Side-chain edits in a minibinder against a Pseudomonas rhodanese domain-containing protein

The target was a rhodanese domain-containing protein from Pseudomonas.

Target sequence: MPPIFLALSFFSVAATAAEVDQQAAVAALEKPQAVLIGIDTRETFADSALPDTRHLSLEDVTTKVPEVAPDKNTPIVLYAASARRSSIAQDSLTALGYRQVINGGSYYGLKKALQQDEAQN

Starting binder sequence: SKLEDILEELFKKYKVPIELQDETRRGVAMDMAEKVENGEAESIDSFSSEALRKIVKEVILEDGFALLYRGEKSYLN

In silico complex, binder last:
């Protein structure tokens, strides 16, 4: 049935589903050099944040990411209120030349994955 | 429906081209489904008008930004 749309209409959705990697995100956050970025808006996000999150909006992410990760080899873990938004942000930073942009997906999914990892310790 | 009214209003506001509107509708539906799955909403029918507006606005902006980073003409500017 649907996936309904052609590559042009469908480009964001297919890429979004294929790019989330919660295992890689958890592993990267164990490293002290990793930067955790939440991609949000002021209207929908303010109260749902993981510890040590740097908050950037989708509009600002490419212009402000050098302030939080000036080295393009810095591991960056992204999350957002939806996996759709985190995937779009991942594509934008990858296009900007960042070499380790890891898509953590939704806030809920990443939070759960981190809690499971802590329970394993 | 309340969601269709919000979509039409915001498509006009942001001047979303008609050929892109179906993808935005799908994105909104997927985001709503994700929120139900994650427990952020009780059911697909439980969203307030305020919550629907936020979701529709967010998907419109996300889709517009995706066009910008691909070097395509975007309705955001």
């Amino acid at each position: 049935m649907p996936p309904i749309f052609l590559a042009l209409s469908f480009f964001s959705v297919a890429a979004t589903a294929a790019e989330v990697d919660q295992q890689a995100a958890v592993a990267a956050l164990e490293k002290p050099q990793a930067v955790l970025i939440g991609i949000d808006t002021r209207e929908t996000f303010a109260d749902s944040a993981l510890p040590d999150t740097r908050h950037l909006s989708l509009e600002d992410v490419t212009t402000k990411v050098p302030e939080v990760a000036p080295d393009k080899n810095t591991p960056i873990v992204l999350y957002a209120a939806s996996a759709r938004r985190s995937s779009i942000a991942q594509d934008s930073l990858t296009a900007l030349g960042y070499r380790q942009v890891i898509n953590g997906g939704s806030y809920y999914g990443l939070k759960k994955a981190l809690q499971q990892d802590e329970a394993q310790n | 429906s309340k969601l269709e009214d919000i979509l039409e209003e915001l498509f006009k506001k942001y001047k979303v081209p008609i050929e892109l509107q179906d993808e935005t509708r799908r994105g909104v539906a997927m985001d709503m489904a994700e929120k139900v799955e994650n427990g952020e909403a009780e059911s697909i029918d439980s969203f307030s008008s305020e919550a629907l507006r936020k979701i529709v606005k967010e998907v419109i902006l996300e889709d517009g930004f995706a066009l910008l980073y691909r070097g395509e003409k975007s309705y955001l500017n």

All structures and binding changes described here came from computational assessment of predicted complexes, and none was measured.

Step 1. The edit E62Q, in binder helix 3, ranked far lower than the starting design. E62 had rested against target L58, R85 and I88 and formed a salt bridge with R85. With glutamine, the binder could not be placed reliably. Glutamine is about the size of glutamate but neutral, which suggested that the negative charge mattered.

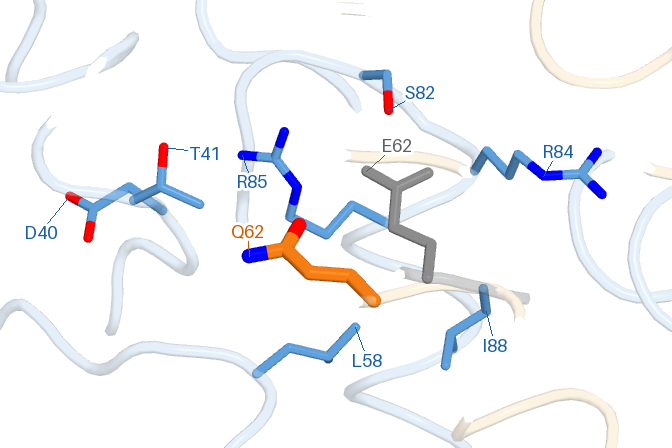
E62Q laid onto the earlier pose, with the old side chain gray, the new one orange and target residues, including L58, R84, R85 and I88, blue. Each close-up shows one of several predicted models, with close polar atoms joined by dashes; the text goes by what most predictions agree on, which may be fewer bonds.

Step 2. With V59W in helix 3, the binder was predicted to bind much more weakly than the start. V59 had only grazed target R84, and the variant had no dependable binding pose. A bulky indole ring may not have fitted where the small valine sat.

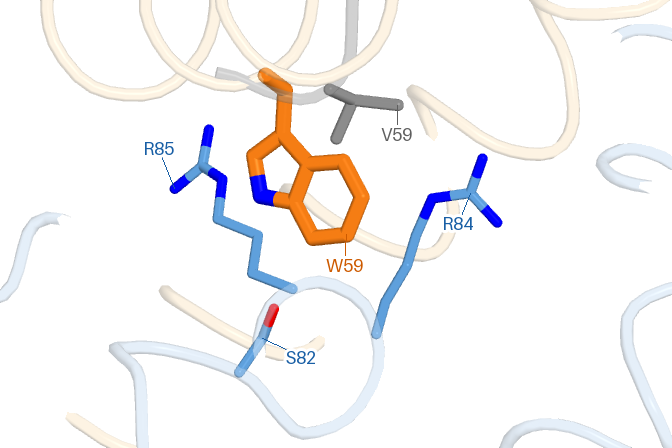
V59W beside target S82, R84 and R85.

Step 3. Predicted binding was greatly reduced by L67W, also in helix 3, so the start remained the best design so far. L67 had made no consistent contact with the target, yet tryptophan left the binder's placement uncertain. The contacts did not explain this result.

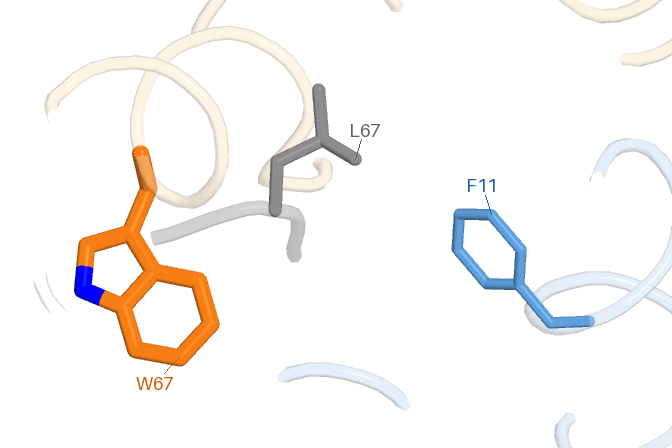
L67W laid onto the earlier pose, with target F11.

Step 4. E62D was expected to enhance affinity greatly and was carried forward. Aspartate kept the salt bridge to target R85 and the packing against L58 and R85, but no longer touched I88. Further along helix 3, binder Y69 gained contact with target L58. Aspartate carries the same charge as glutamate on a side chain one methylene shorter, which may have let the helix settle more favorably.

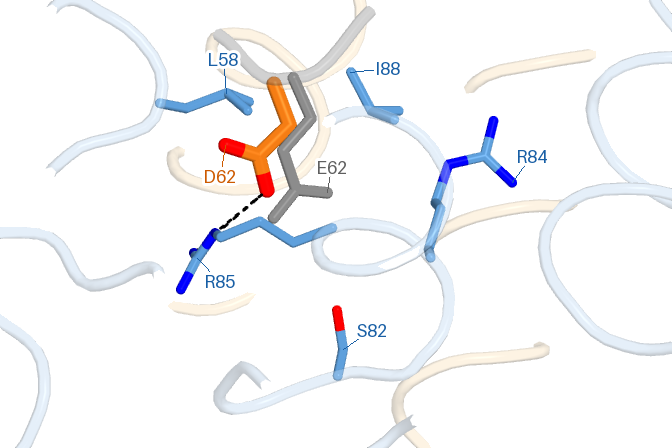
E62D among target L58, S82, R84, R85 and I88.

Step 5. E19V, in helix 2, ranked far lower than the best design so far and was dropped. E19 had no persistent partner on the target, and the variant gave no trustworthy pose. No lost contact accounted for this, although valine's low helix propensity might have unsettled the binder itself.

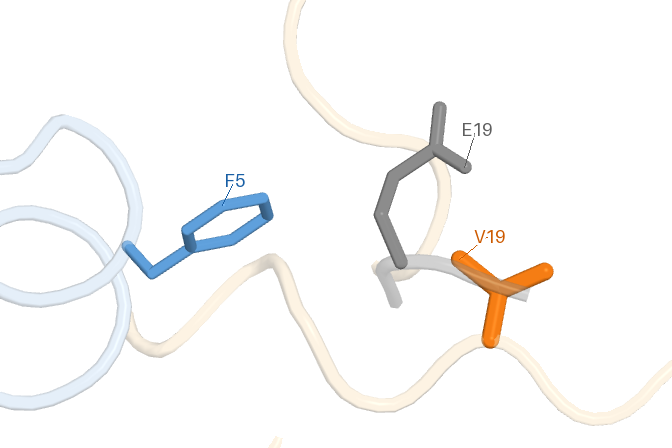
E19V laid onto the earlier pose, with target F5.

Step 6. Predicted binding was improved by D63Q in helix 3, which joined E62D in the best design so far. D63 had formed a salt bridge with target R84, whereas Q63 made no lasting target contact. R84 instead paired with binder D31 and packed against binder V59 and D62. Removing one acidic partner apparently freed the arginine for a better arrangement involving both helices 2 and 3.

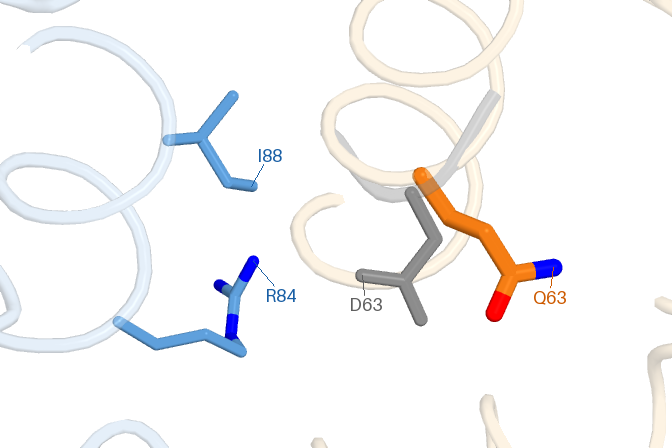
D63Q with target R84 and I88.

Step 7. Together, N38M in helix 2 and A66V in helix 3 were expected to reduce affinity sharply, and neither was kept. M38 still lay against target Y108 but lacked the backbone hydrogen bond that N38 had made with it. V66, like alanine, touched target I88. Binder D31 and E58 gained contacts in the target's R84 and R85 patch, but binder D62 stopped packing against R85, and binder Y69 lost its packing and backbone hydrogen bond to target L58. The losses probably outweighed the gains, though neither edit could be blamed alone.

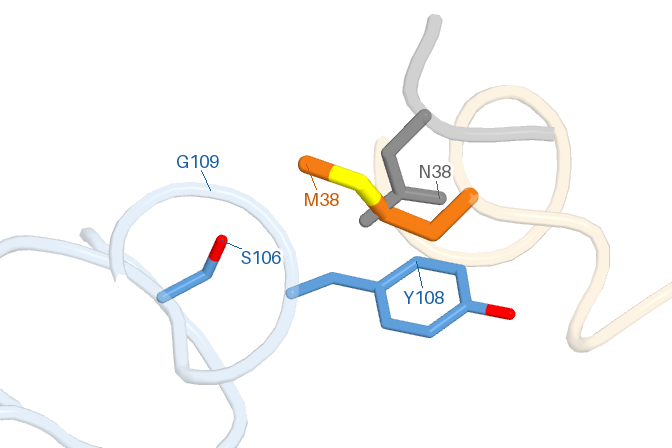
N38M beside target S106, Y108 and G109.

Step 8. The helix 2 variant D31Q was predicted to bind far more weakly and was set aside. D31 had supplied the salt bridge to target R84 that appeared in step 6, and with glutamine no convincing complex emerged. As at binder position 62, a neutral amide seemed a poor substitute for an acid facing arginine.

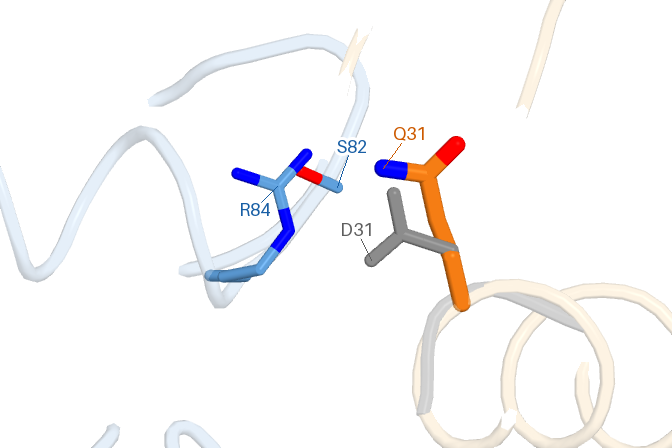
D31Q laid onto the earlier pose, with target S82 and R84.

Step 9. F65I and Y69L, made together in helix 3, ranked higher than the best design so far, and both were carried forward. I65 preserved the phenylalanine's contacts with target L58 and E59. L69 stayed against target L58 and V61, giving up the tyrosine's contacts with T62 and S92 and its hydrogen bond to the L58 backbone. Elsewhere, binder E34 gained packing against target A83, and binder L61 against target E43. Smaller aliphatic side chains may have seated the helix better around target L58, but the share of each edit was unknown.

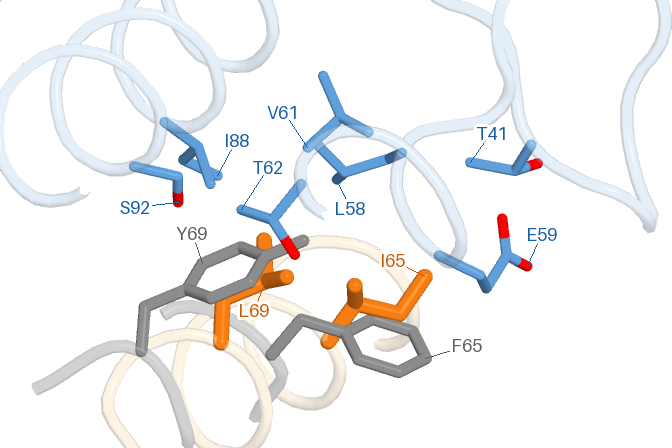
F65I and Y69L with target residues including L58, E59, V61, T62 and S92.

Step 10. E58D in helix 3 left predicted binding essentially unchanged and was not adopted. E58 had leaned on target T44, while D58 formed a salt bridge with target R85 instead. The exchange may have been roughly even because R85 already had an acidic partner in binder D62.

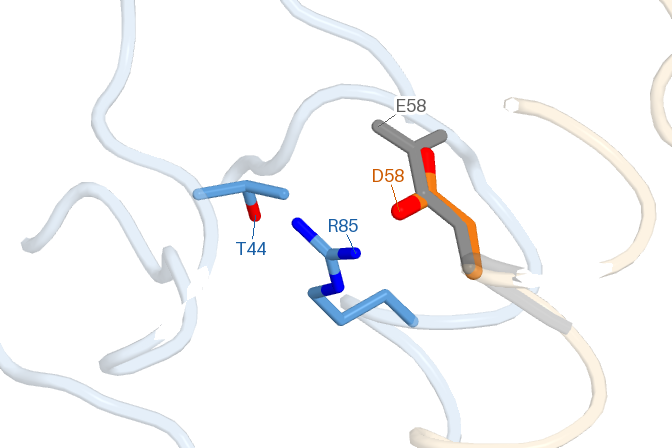
E58D with target T44 and R85.

Step 11. Predicted binding fell steeply with L61P in helix 3, and leucine was retained. L61 had packed against target E43, but proline only brushed target R42. The binder shifted, its N38 losing a hydrogen bond to target S106 and its L69 leaving target L58 and V61. Proline cannot donate a backbone hydrogen bond, so distortion of the helix plausibly caused these distant losses.

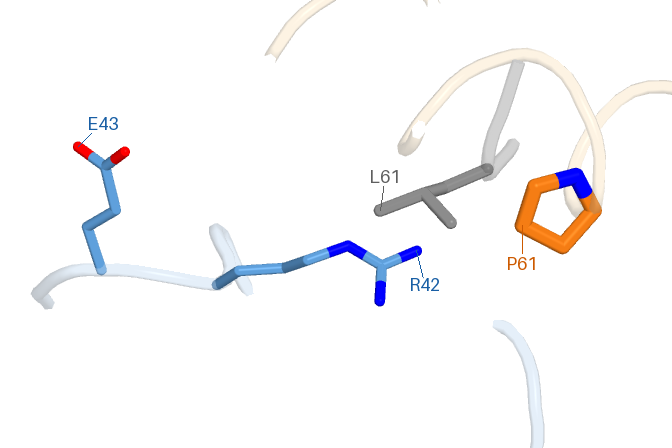
L61P beside target R42 and E43.

Step 12. E40H, in a binder loop, ranked about level with the best design so far and was not kept. Both glutamate and histidine lay against target Y108, suggesting that this contact did not depend on a negative charge.

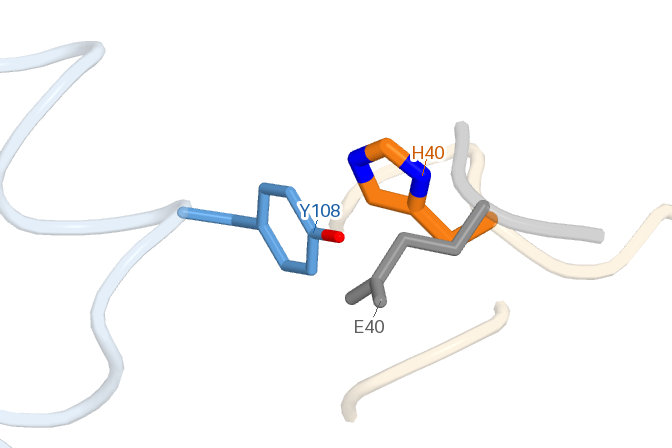
E40H beside target Y108.

Step 13. D62K was expected to reduce affinity severely, so aspartate stayed. By this point D62 packed against target L58, R84 and R85 and formed salt bridges with both arginines. The lysine variant had no reliable placement. A positive side chain was probably repelled here, consistent with the need for an acid inferred in step 1.

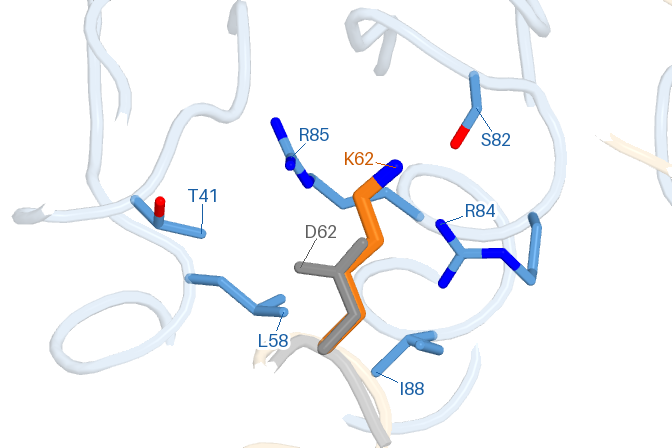
D62K laid onto the earlier pose, with target residues including L58, R84 and R85.

Step 14. The combination of E34P in helix 2 and D62P in helix 3 ranked far lower and was discarded. E34 had touched target S82 and A83 and hydrogen-bonded to the A83 backbone, while D62 had held target R84 and R85. No credible pose remained. The edits removed both acids and may have disrupted both helices, but their effects could not be separated.

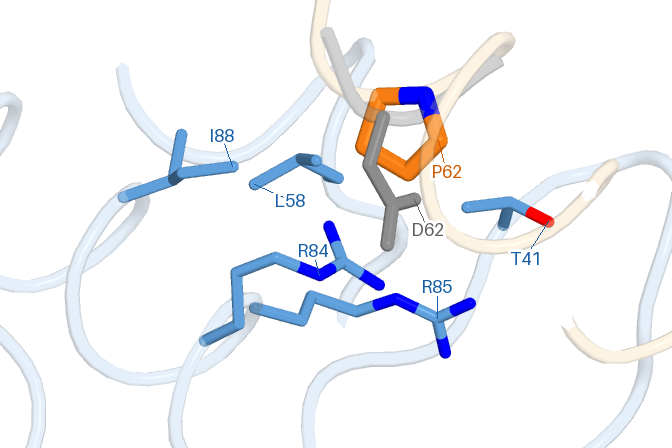
D62P laid onto the earlier pose, with target T41, L58, R84, R85 and I88.

Step 15. With K57R in helix 3, predicted binding was about the same, and lysine was retained. K57 had formed a salt bridge with target E43. Arginine scarcely contacted that residue, and binder L61 also lost its packing there. The E43 contacts therefore seemed dispensable, which supported helix distortion as the explanation for step 11.

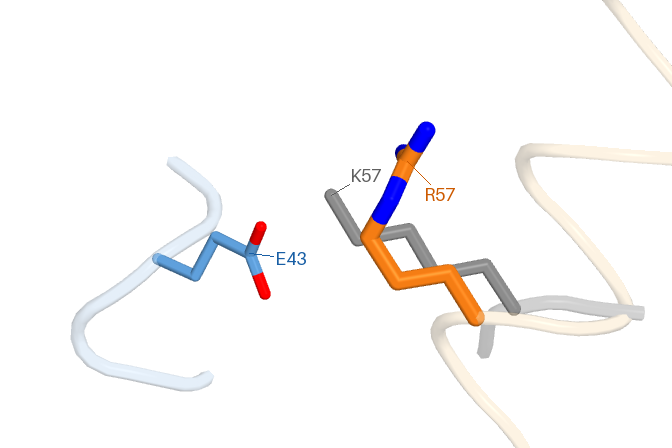
K57R with target E43.

Step 16. The helix 3 variant L69V was predicted to bind much more weakly and was rejected. Leucine had rested on target L58 and V61, whereas valine met target D91 and S92 in a shifted pose. Binder E58 gained packing against target R85, but binder E34 and L61 lost theirs against target A83 and E43, respectively. Valine, shorter and branched near the backbone, may have been unable to reach the patch that both tyrosine and leucine had covered.

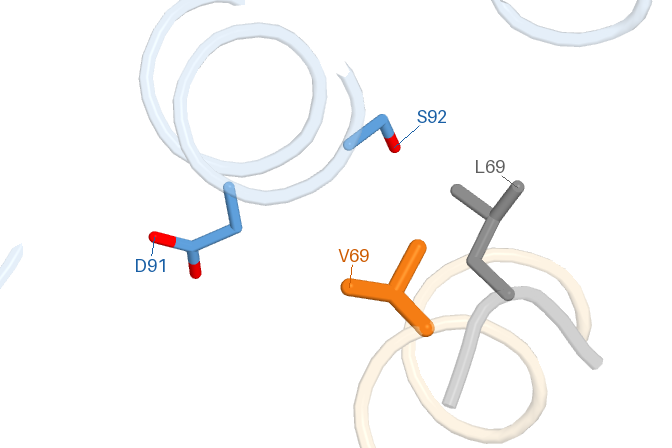
L69V with the old binder laid onto the new pose, beside target D91 and S92.

The best design overall was that of step 9, carrying E62D, D63Q, F65I and Y69L. It ranked far higher than the start, and its interface was predicted with confidence.

Final binder sequence: SKLEDILEELFKKYKVPIELQDETRRGVAMDMAEKVENGEAESIDSFSSEALRKIVKEVILDQGIALLLRGEKSYLN

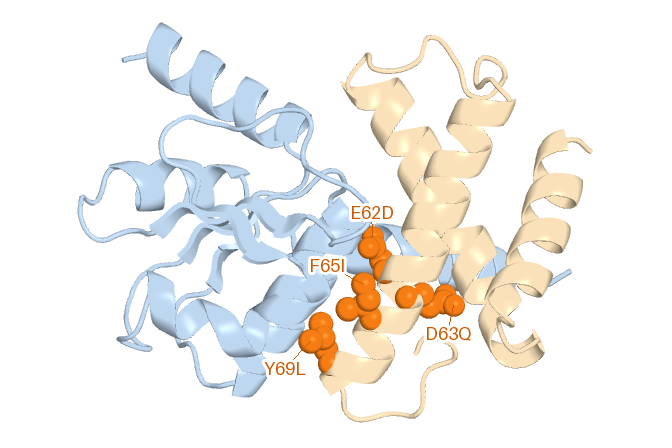
The whole final complex, with the target pale blue, the binder pale orange and the side chains that differ from the start as orange spheres.

Against this target, the predictions favored well-placed acids facing R84 and R85. Binder position 62 did best with aspartate, which ranked well above glutamate, while neutral glutamine and positive lysine fared poorly. Binder position 31 likewise favored aspartate over glutamine. Not every salt bridge helped, however: neutral glutamine was preferred at binder position 63, and a new bridge from position 58 brought no predicted gain.

Beside this charged center, the predictions favored hydrophobic side chains over target L58 and V61. Binder I65 and L69 as a pair outranked the aromatic residues they replaced, with A66 resting on target I88. Helix 2 extended the modelled interface through binder M30 at target T16 and R84, binder E34 at target S82 and A83, and binder N38 at target S106 and Y108, although none of these was edited alone. Binder positions 40, 57 and 58 tolerated the substitutions tried.

The predictions disfavored proline in the binder's contacting helices, tryptophan at 59 or 67, valine at 19 or 69, and N38M combined with A66V. Positions 19 and 67 showed that even a residue without a steady target contact could be costly to change.